The target is an Acinetobacter protein containing a CdiI immunity domain. The site is a mostly helical surface, edged by loops, that mixes hydrophobic, polar and charged side chains.

Target sequence: MQDWEYEVADPSRIDEFMHVYLSNELNDDEKFALMETLLQSFEESSKILGSDQQWMAILQILQDNLDIHATTICYWACGNSAYNLCWRITPYLRKIKLRNHLKITQ

Starting nanobody: QVQLVESGGALVQPGGSLRLSCAASGFTISDAFMRWYRQAPGKEREWVAGMFDLFNVISYEDSVKGRFTISRDDARNTVYLQMNSLKPEDTAVYYCNVVYRREYWGQGTQVTVSS

Predicted structure:
């Protein structure tokens, strides 16, 4: 990926971002960056996450690629803060964090 | 070495039933978000159903709710799509799909609903 054109979150481009991520053309650093864009895009979206099939695919990707995404997962899991101080996606990321025993980091 | 092999597609009359199978290898299906898609001639591939045990999710596209049921057999590492009350608009190639580090598709199985 020569030009980094996927650094800006955009809920209308989630399908495009997913296709790029799954293309097998990205290295680990590019996957890390695009996942941050994807998570921010879902956070900003009006999607009902609990029934969204693309969101479930993202959760699978995160679960399968902890070596790349652990820091990102811990960030969005929002520490031990009450959910009303955190993000819409926090409950999902916290479940992945806790299931995989990821450390709480600052 | 992830592979998905669909089977069970057939010609069936409207109102009939059919069960599709997706035999998976290279991963354990209970650890994965498993999906069925379909593609009718001249149309884009569309999502039909999904199952993700980790998040206790089973979901369906609106037009198949109540008629189609996704299920799995962990001992055979196989996902099923039970299709009841079939309609001509259900005619399509049906694909099994998983994202396991990357996206994998089966080769598809043809379902034709015709009188």
């Amino acid at each position: 990926m020569q030009d980094w054109e996927y650094e800006v979150a955009d809920p209308s481009r989630i399908d495009e971002f997913m296709h790029v991520y799954l293309s097998n053309e990205l290295n680990d650093d590019e996957k890390f960056a695009l996942m941050e864009t994807l998570l921010q895009s879902f956070e900003e979206s009006s999607k009902i996450l609990g029934s969204d099939q693309q969101w479930m695919a993202i959760l699978q990707i995160l679960q399968d690629n902890l070596d790349i995404h652990a820091t990102t997962i811990c960030y969005w899991a929002c520490g031990n803060s009450a959910y009303n101080l955190c993000w819409r996606i926090t409950p999902y990321l916290r479940k992945i964090k806790l299931r995989n025993h990821l450390k709480i980091t600052q | 070495q992830v592979q998905l092999v669909e089977s069970g597609g057939a010609l069936v009359q409207p109102g009939g039933s059919l069960r599709l199978s997706c035999a998976a290898s290279g991963f354990t299906i209970s650890d994965a978000f498993m999906r069925w898609y379909r593609q009718a001639p001249g149309k884009e591939r569309e999502w039909v159903a999904g199952m993700f045990d980790l998040f206790n999710v089973i979901s369906y596209e609106d037009s198949v709710k109540g008629r189609f049921t996704i299920s799995r057999d962990d001992a055979r590492n196989t996902v099923y799509l039970q299709m009841n009350s079939l309609k001509p608009e259900d005619t399509a190639v049906y694909y099994c799909n998983v994202v396991y580090r990357r996206e994998y598709w089966g080769q598809g199985t043809q379902v034709t609903v015709s009188s």

Residues are numbered sequentially along each chain, not by an antibody scheme. All structures and binding outcomes here are computed predictions, not measurements. Each variant is compared with the working design, the best one so far.

## V99W

Q: The binder's V99, in CDR3, rests against target I61. What happens with V99W?

A: Predicted binding is weaker. The complex cannot be modelled with confidence, so it is only a guess that tryptophan is too bulky here.

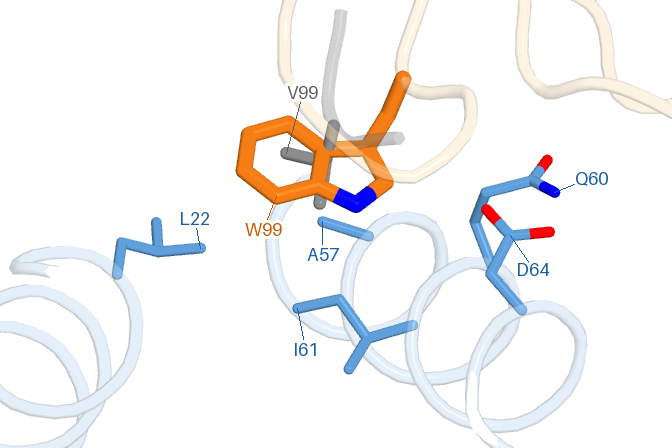
V99W near target I61 and D64, with the old side chain gray, the new one orange and target residues blue. The close-ups each come from a single predicted structure, whose polar contacts are dashed; the text goes by what most predictions agree on, which may be fewer bonds.

## A32Y

Q: A32, in CDR1, only grazes target Q60. What does A32Y do?

A: Predicted binding is about the same. Tyrosine settles against Q60, but binder Y100 loses its packing with target D64, perhaps cancelling the gain. Alanine stays.

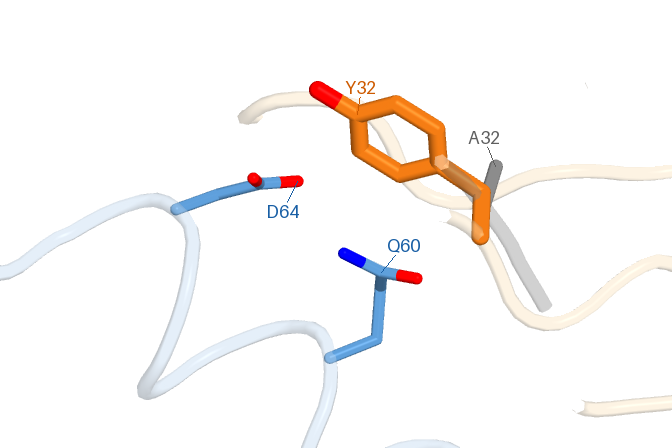
A32Y beside target Q60 and D64.

## A32R

Q: How does A32R fare in place of the same alanine beside target Q60?

A: Predicted binding is much stronger, and A32R enters the working design. Like tyrosine, arginine lies against Q60, but it also forms a salt bridge with target D64. That charge pairing probably outweighs the packing lost by binder V99 and Y100.

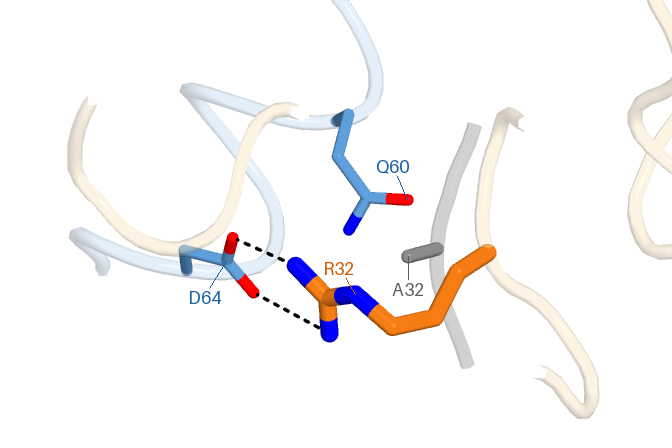
A32R with target Q60 and D64.

## F52I

Q: F52, in CDR2, covers target M56 and Q60. What follows from F52I?

A: Predicted binding is much weaker. Isoleucine hardly reaches either residue, and binder R32 loses its packing with Q60. New contacts elsewhere apparently cannot replace the broad aromatic face.

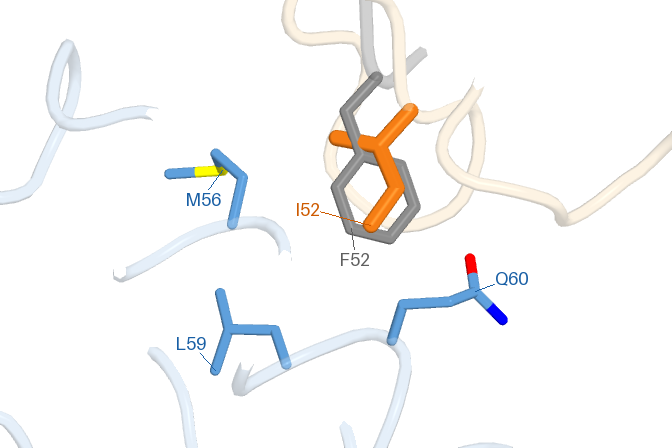
F52I beside target M56, L59 and Q60.

## F55I

Q: CDR2's F55 sits among target L59, Y92, K95 and I96. What does F55I do?

A: It makes predicted binding much weaker. Isoleucine keeps Y92 and K95 and picks up target M56, but gives up L59 and I96. Binder L54 also loses its backbone hydrogen bond to K95, suggesting that the ring both fills this patch and positions the loop.

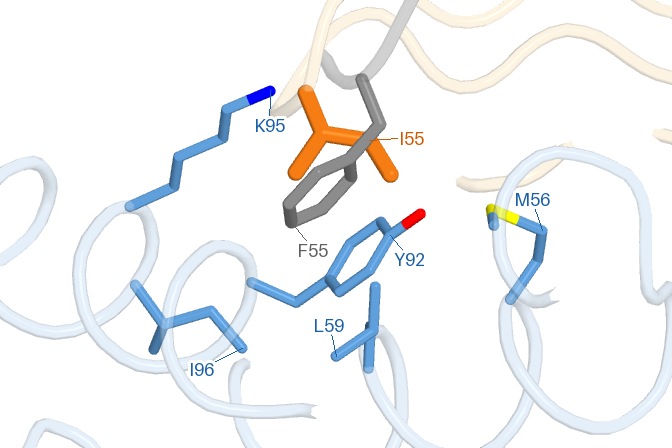
F55I among target M56, L59, Y92, K95 and I96.

## R35W

Q: R35, in CDR1, hydrogen-bonds to target Q53. How does R35W compare?

A: Binding is predicted to be much weaker. No reliable arrangement of the complex emerges, but a rigid indole is plausibly a poor substitute for a flexible polar partner to glutamine.

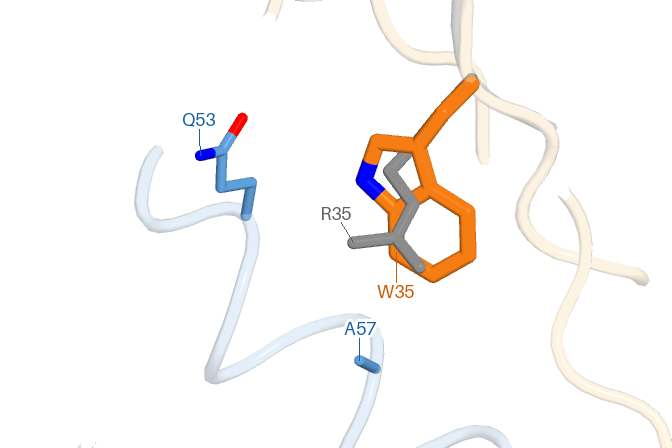
R35W near target Q53 and A57.

## E103L

Q: CDR3's E103 leans on target L22. What happens with E103L?

A: Predicted binding weakens. Leucine meets L22 too, so the contacts do not explain the difference.

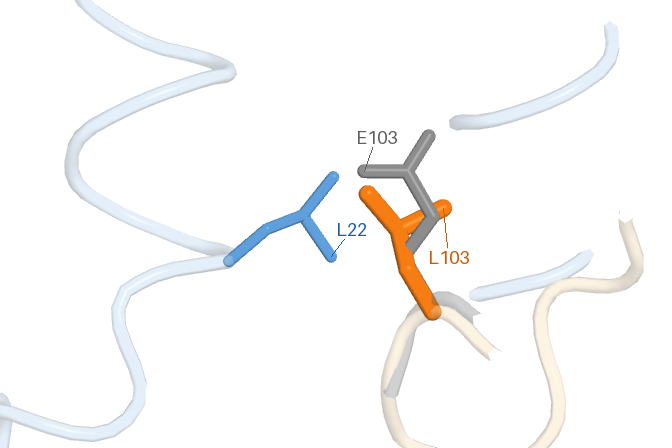
E103L beside target L22.

## Y100H

Q: Y100, in CDR3, now only brushes target D64. Does Y100H matter?

A: Predicted binding hardly moves, and tyrosine stays. Histidine is similarly peripheral. Binder R101 loses a hydrogen bond to target N65, seemingly at little cost.

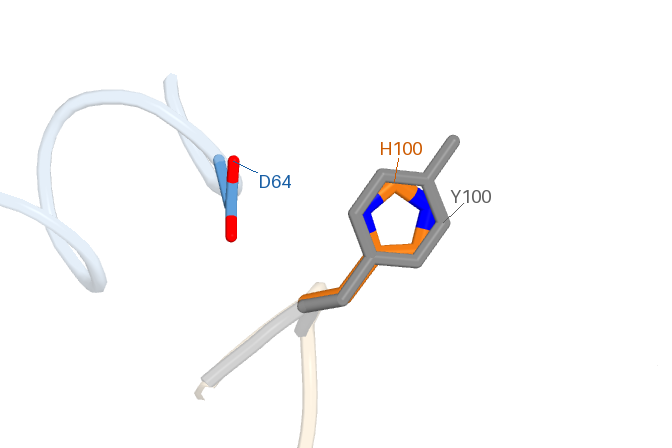
Y100H near target D64.

## D31E

Q: D31, in CDR1, forms a salt bridge with target R99. What about D31E?

A: Predicted binding is essentially unchanged, so aspartate remains. Glutamate keeps the bridge, suggesting that either length of acidic side chain can reach.

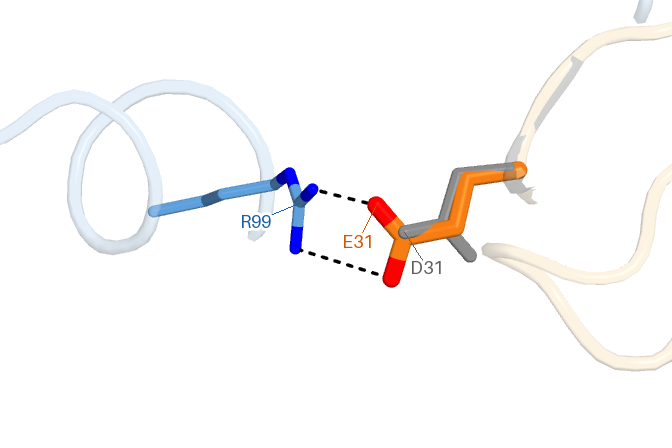
D31E beside target R99.

## R102G

Q: CDR3's R102 makes glancing contact with target N24. What does R102G do?

A: It leaves predicted binding about level and is not kept. Glycine also skims N24, while binder V99 regains packing with target I61. The arginine side chain appears to contribute little.

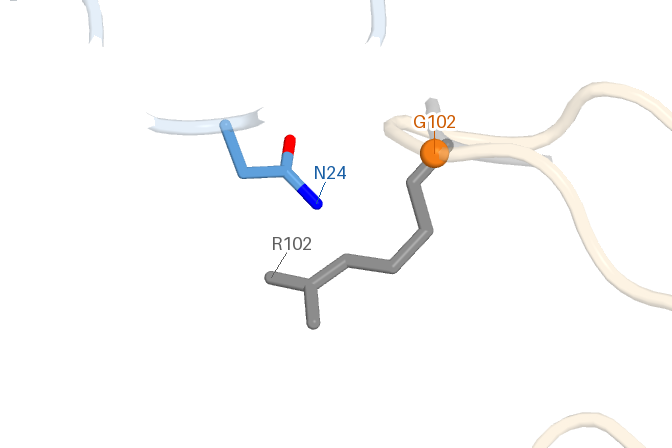
R102G near target N24.

## V99H

Q: Binder V99 now lightly touches target Q60, I61 and D64. How does V99H fare?

A: Predicted binding is weaker. Histidine presses against I61 and D64 and hydrogen-bonds to D64, while binder R101 loses its bond to target N65. That bond also disappears harmlessly with Y100H, so the contacts offer no clear explanation. Both larger residues tried here may simply fit less comfortably.

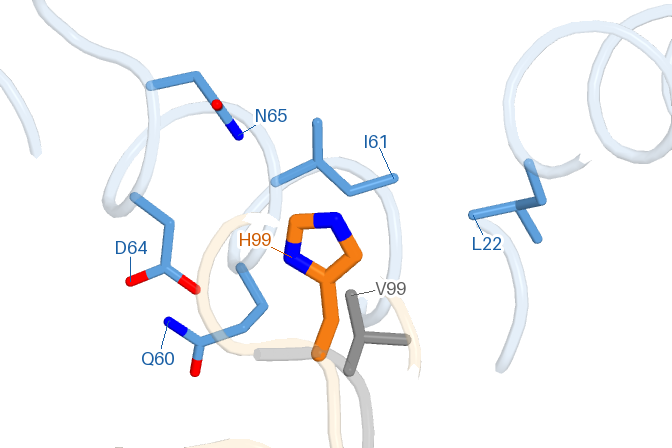
V99H near target Q60, I61, D64 and N65.

## G50F

Q: The binder's G50, in CDR2, has no consistent target contact. What happens with G50F?

A: Predicted binding is stronger, and G50F joins A32R in the working design. The ring lies against target S51, Q53 and M56, and binder F33, R35 and V99 gain packing too. Phenylalanine probably fills space that glycine leaves empty.

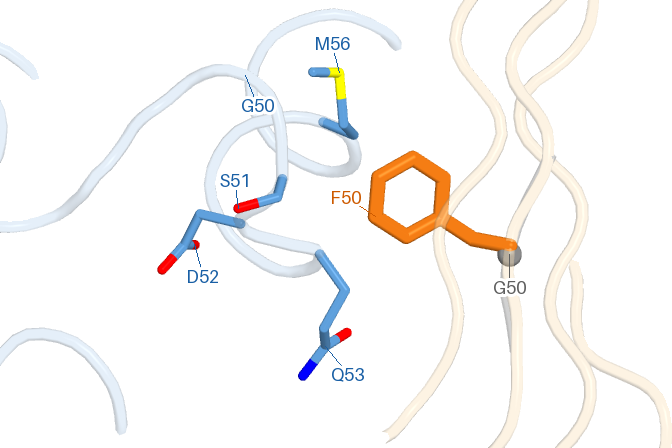
Binder change G50F beside target S51, Q53 and M56.

## M34V

Q: M34, in CDR1, makes no lasting contact with the target. What does M34V do?

A: Predicted binding stays about the same, likely because valine does not engage the target either. Methionine is retained.

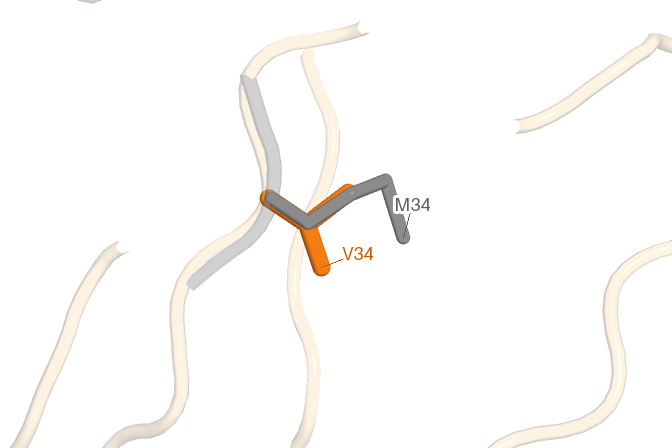
M34V, with no target residue close enough to draw.

## F33L

Q: CDR1's F33 contacts target Q53, M56, A57 and Q60, with a backbone hydrogen bond to Q60. How does F33L compare?

A: The result is stronger predicted binding, and F33L is carried forward. Leucine keeps M56, A57 and the backbone bond but sheds the other packing, and binder R35 and V99 lose some too. The contacts alone do not explain the gain, though a smaller residue may fit more easily now that binder F50 also reaches Q53 and M56.

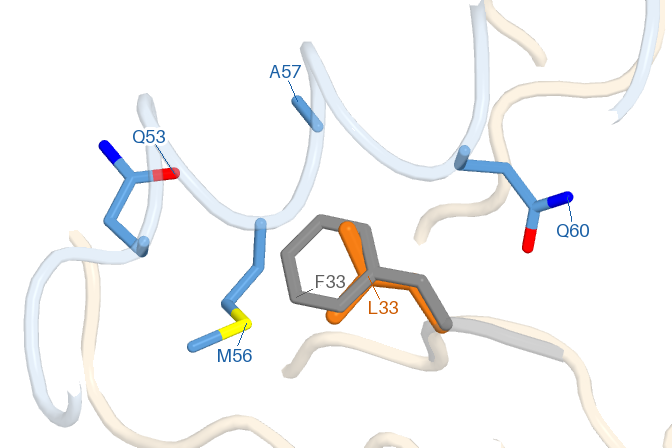
F33L beside target Q53, M56, A57 and Q60.

## R102N

Q: Binder R102 sits at the fringe of target L22 and N24. What follows from R102N?

A: There is no real change in predicted binding, so arginine stays. Asparagine only grazes N24, again suggesting a peripheral position.

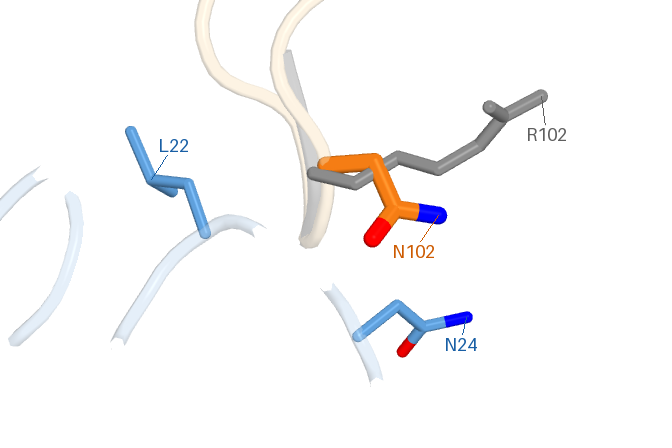
R102N near target L22 and N24.

## F52S

Q: Binder F52 now spans target M56, L59 and Q60. What does F52S do?

A: Predicted binding becomes weaker. Serine keeps only M56. Other binder residues gain contacts, but as with isoleucine, these seem unable to make up for the missing ring.

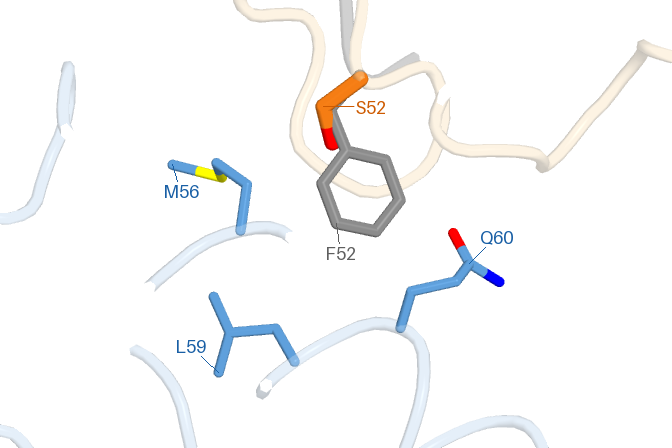
F52S beside target M56, L59 and Q60.

## F50G

Q: Binder F50 rests on target S51, Q53 and M56. What happens on reverting it with F50G?

A: Predicted binding is weaker, so phenylalanine remains. Glycine loses those contacts, supporting the idea that filling this space still helps with leucine at binder position 33.

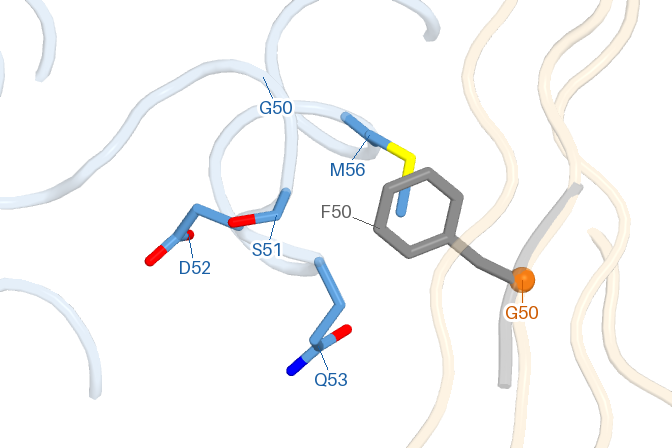
Binder change F50G beside target S51, Q53 and M56.

## F52Y

Q: With binder F52 lying across target M56, L59 and Q60, how does F52Y fare?

A: Predicted binding is about equal, and the change is not adopted. Tyrosine preserves the packing and adds a hydrogen bond to Q60. The ring seems to be what counts, perhaps because the new bond merely replaces one to water.

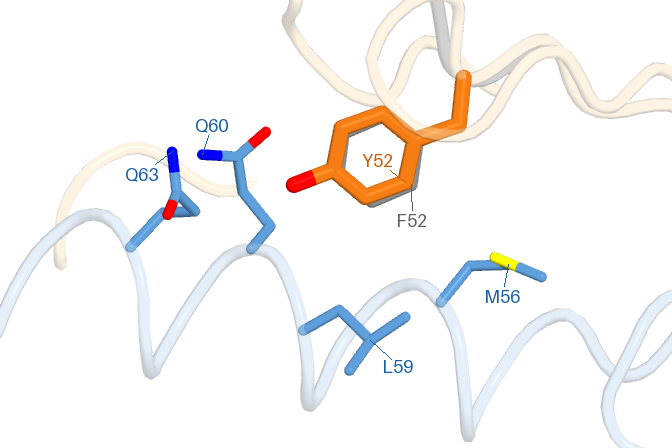
F52Y near target M56, L59, Q60 and Q63.

## The final design

The best design overall carries A32R, F33L and G50F. Its predicted binding is much stronger than the starting nanobody's, and its interface is modelled with confidence.

Final sequence: QVQLVESGGALVQPGGSLRLSCAASGFTISDRLMRWYRQAPGKEREWVAFMFDLFNVISYEDSVKGRFTISRDDARNTVYLQMNSLKPEDTAVYYCNVVYRREYWGQGTQVTVSS

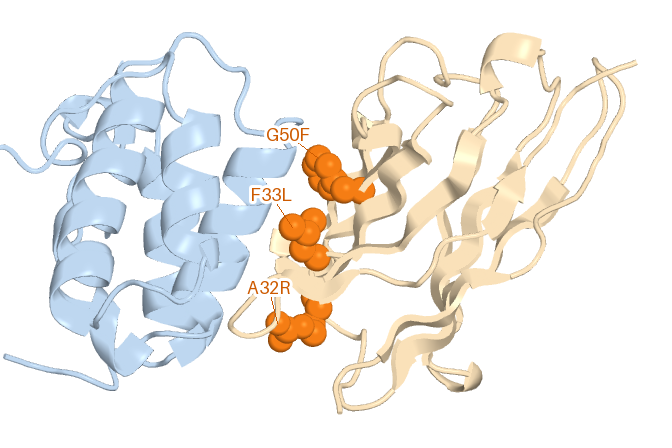
The final complex, with the target pale blue, the binder pale orange and the changed side chains as orange spheres.

## What this target wants

The predictions favor hydrophobic cover around target M56 and L59. That means phenylalanine at binder position 50, an aromatic ring at 52, leucine at 33, and phenylalanine at 55 reaching toward target Y92 and I96.

Around this core, they favor matched polar partners: arginine at binder position 32 for target D64, either acidic residue at 31 for target R99, and binder R35, which joins framework Y37 in hydrogen-bonding to target Q53.

They disfavor removing the rings at binder positions 50, 52 or 55, placing tryptophan at 35, enlarging V99, or putting leucine at 103. The changes tried at binder positions 34, 100 and 102 make little difference, and extra contacts alone do not guarantee stronger predicted binding.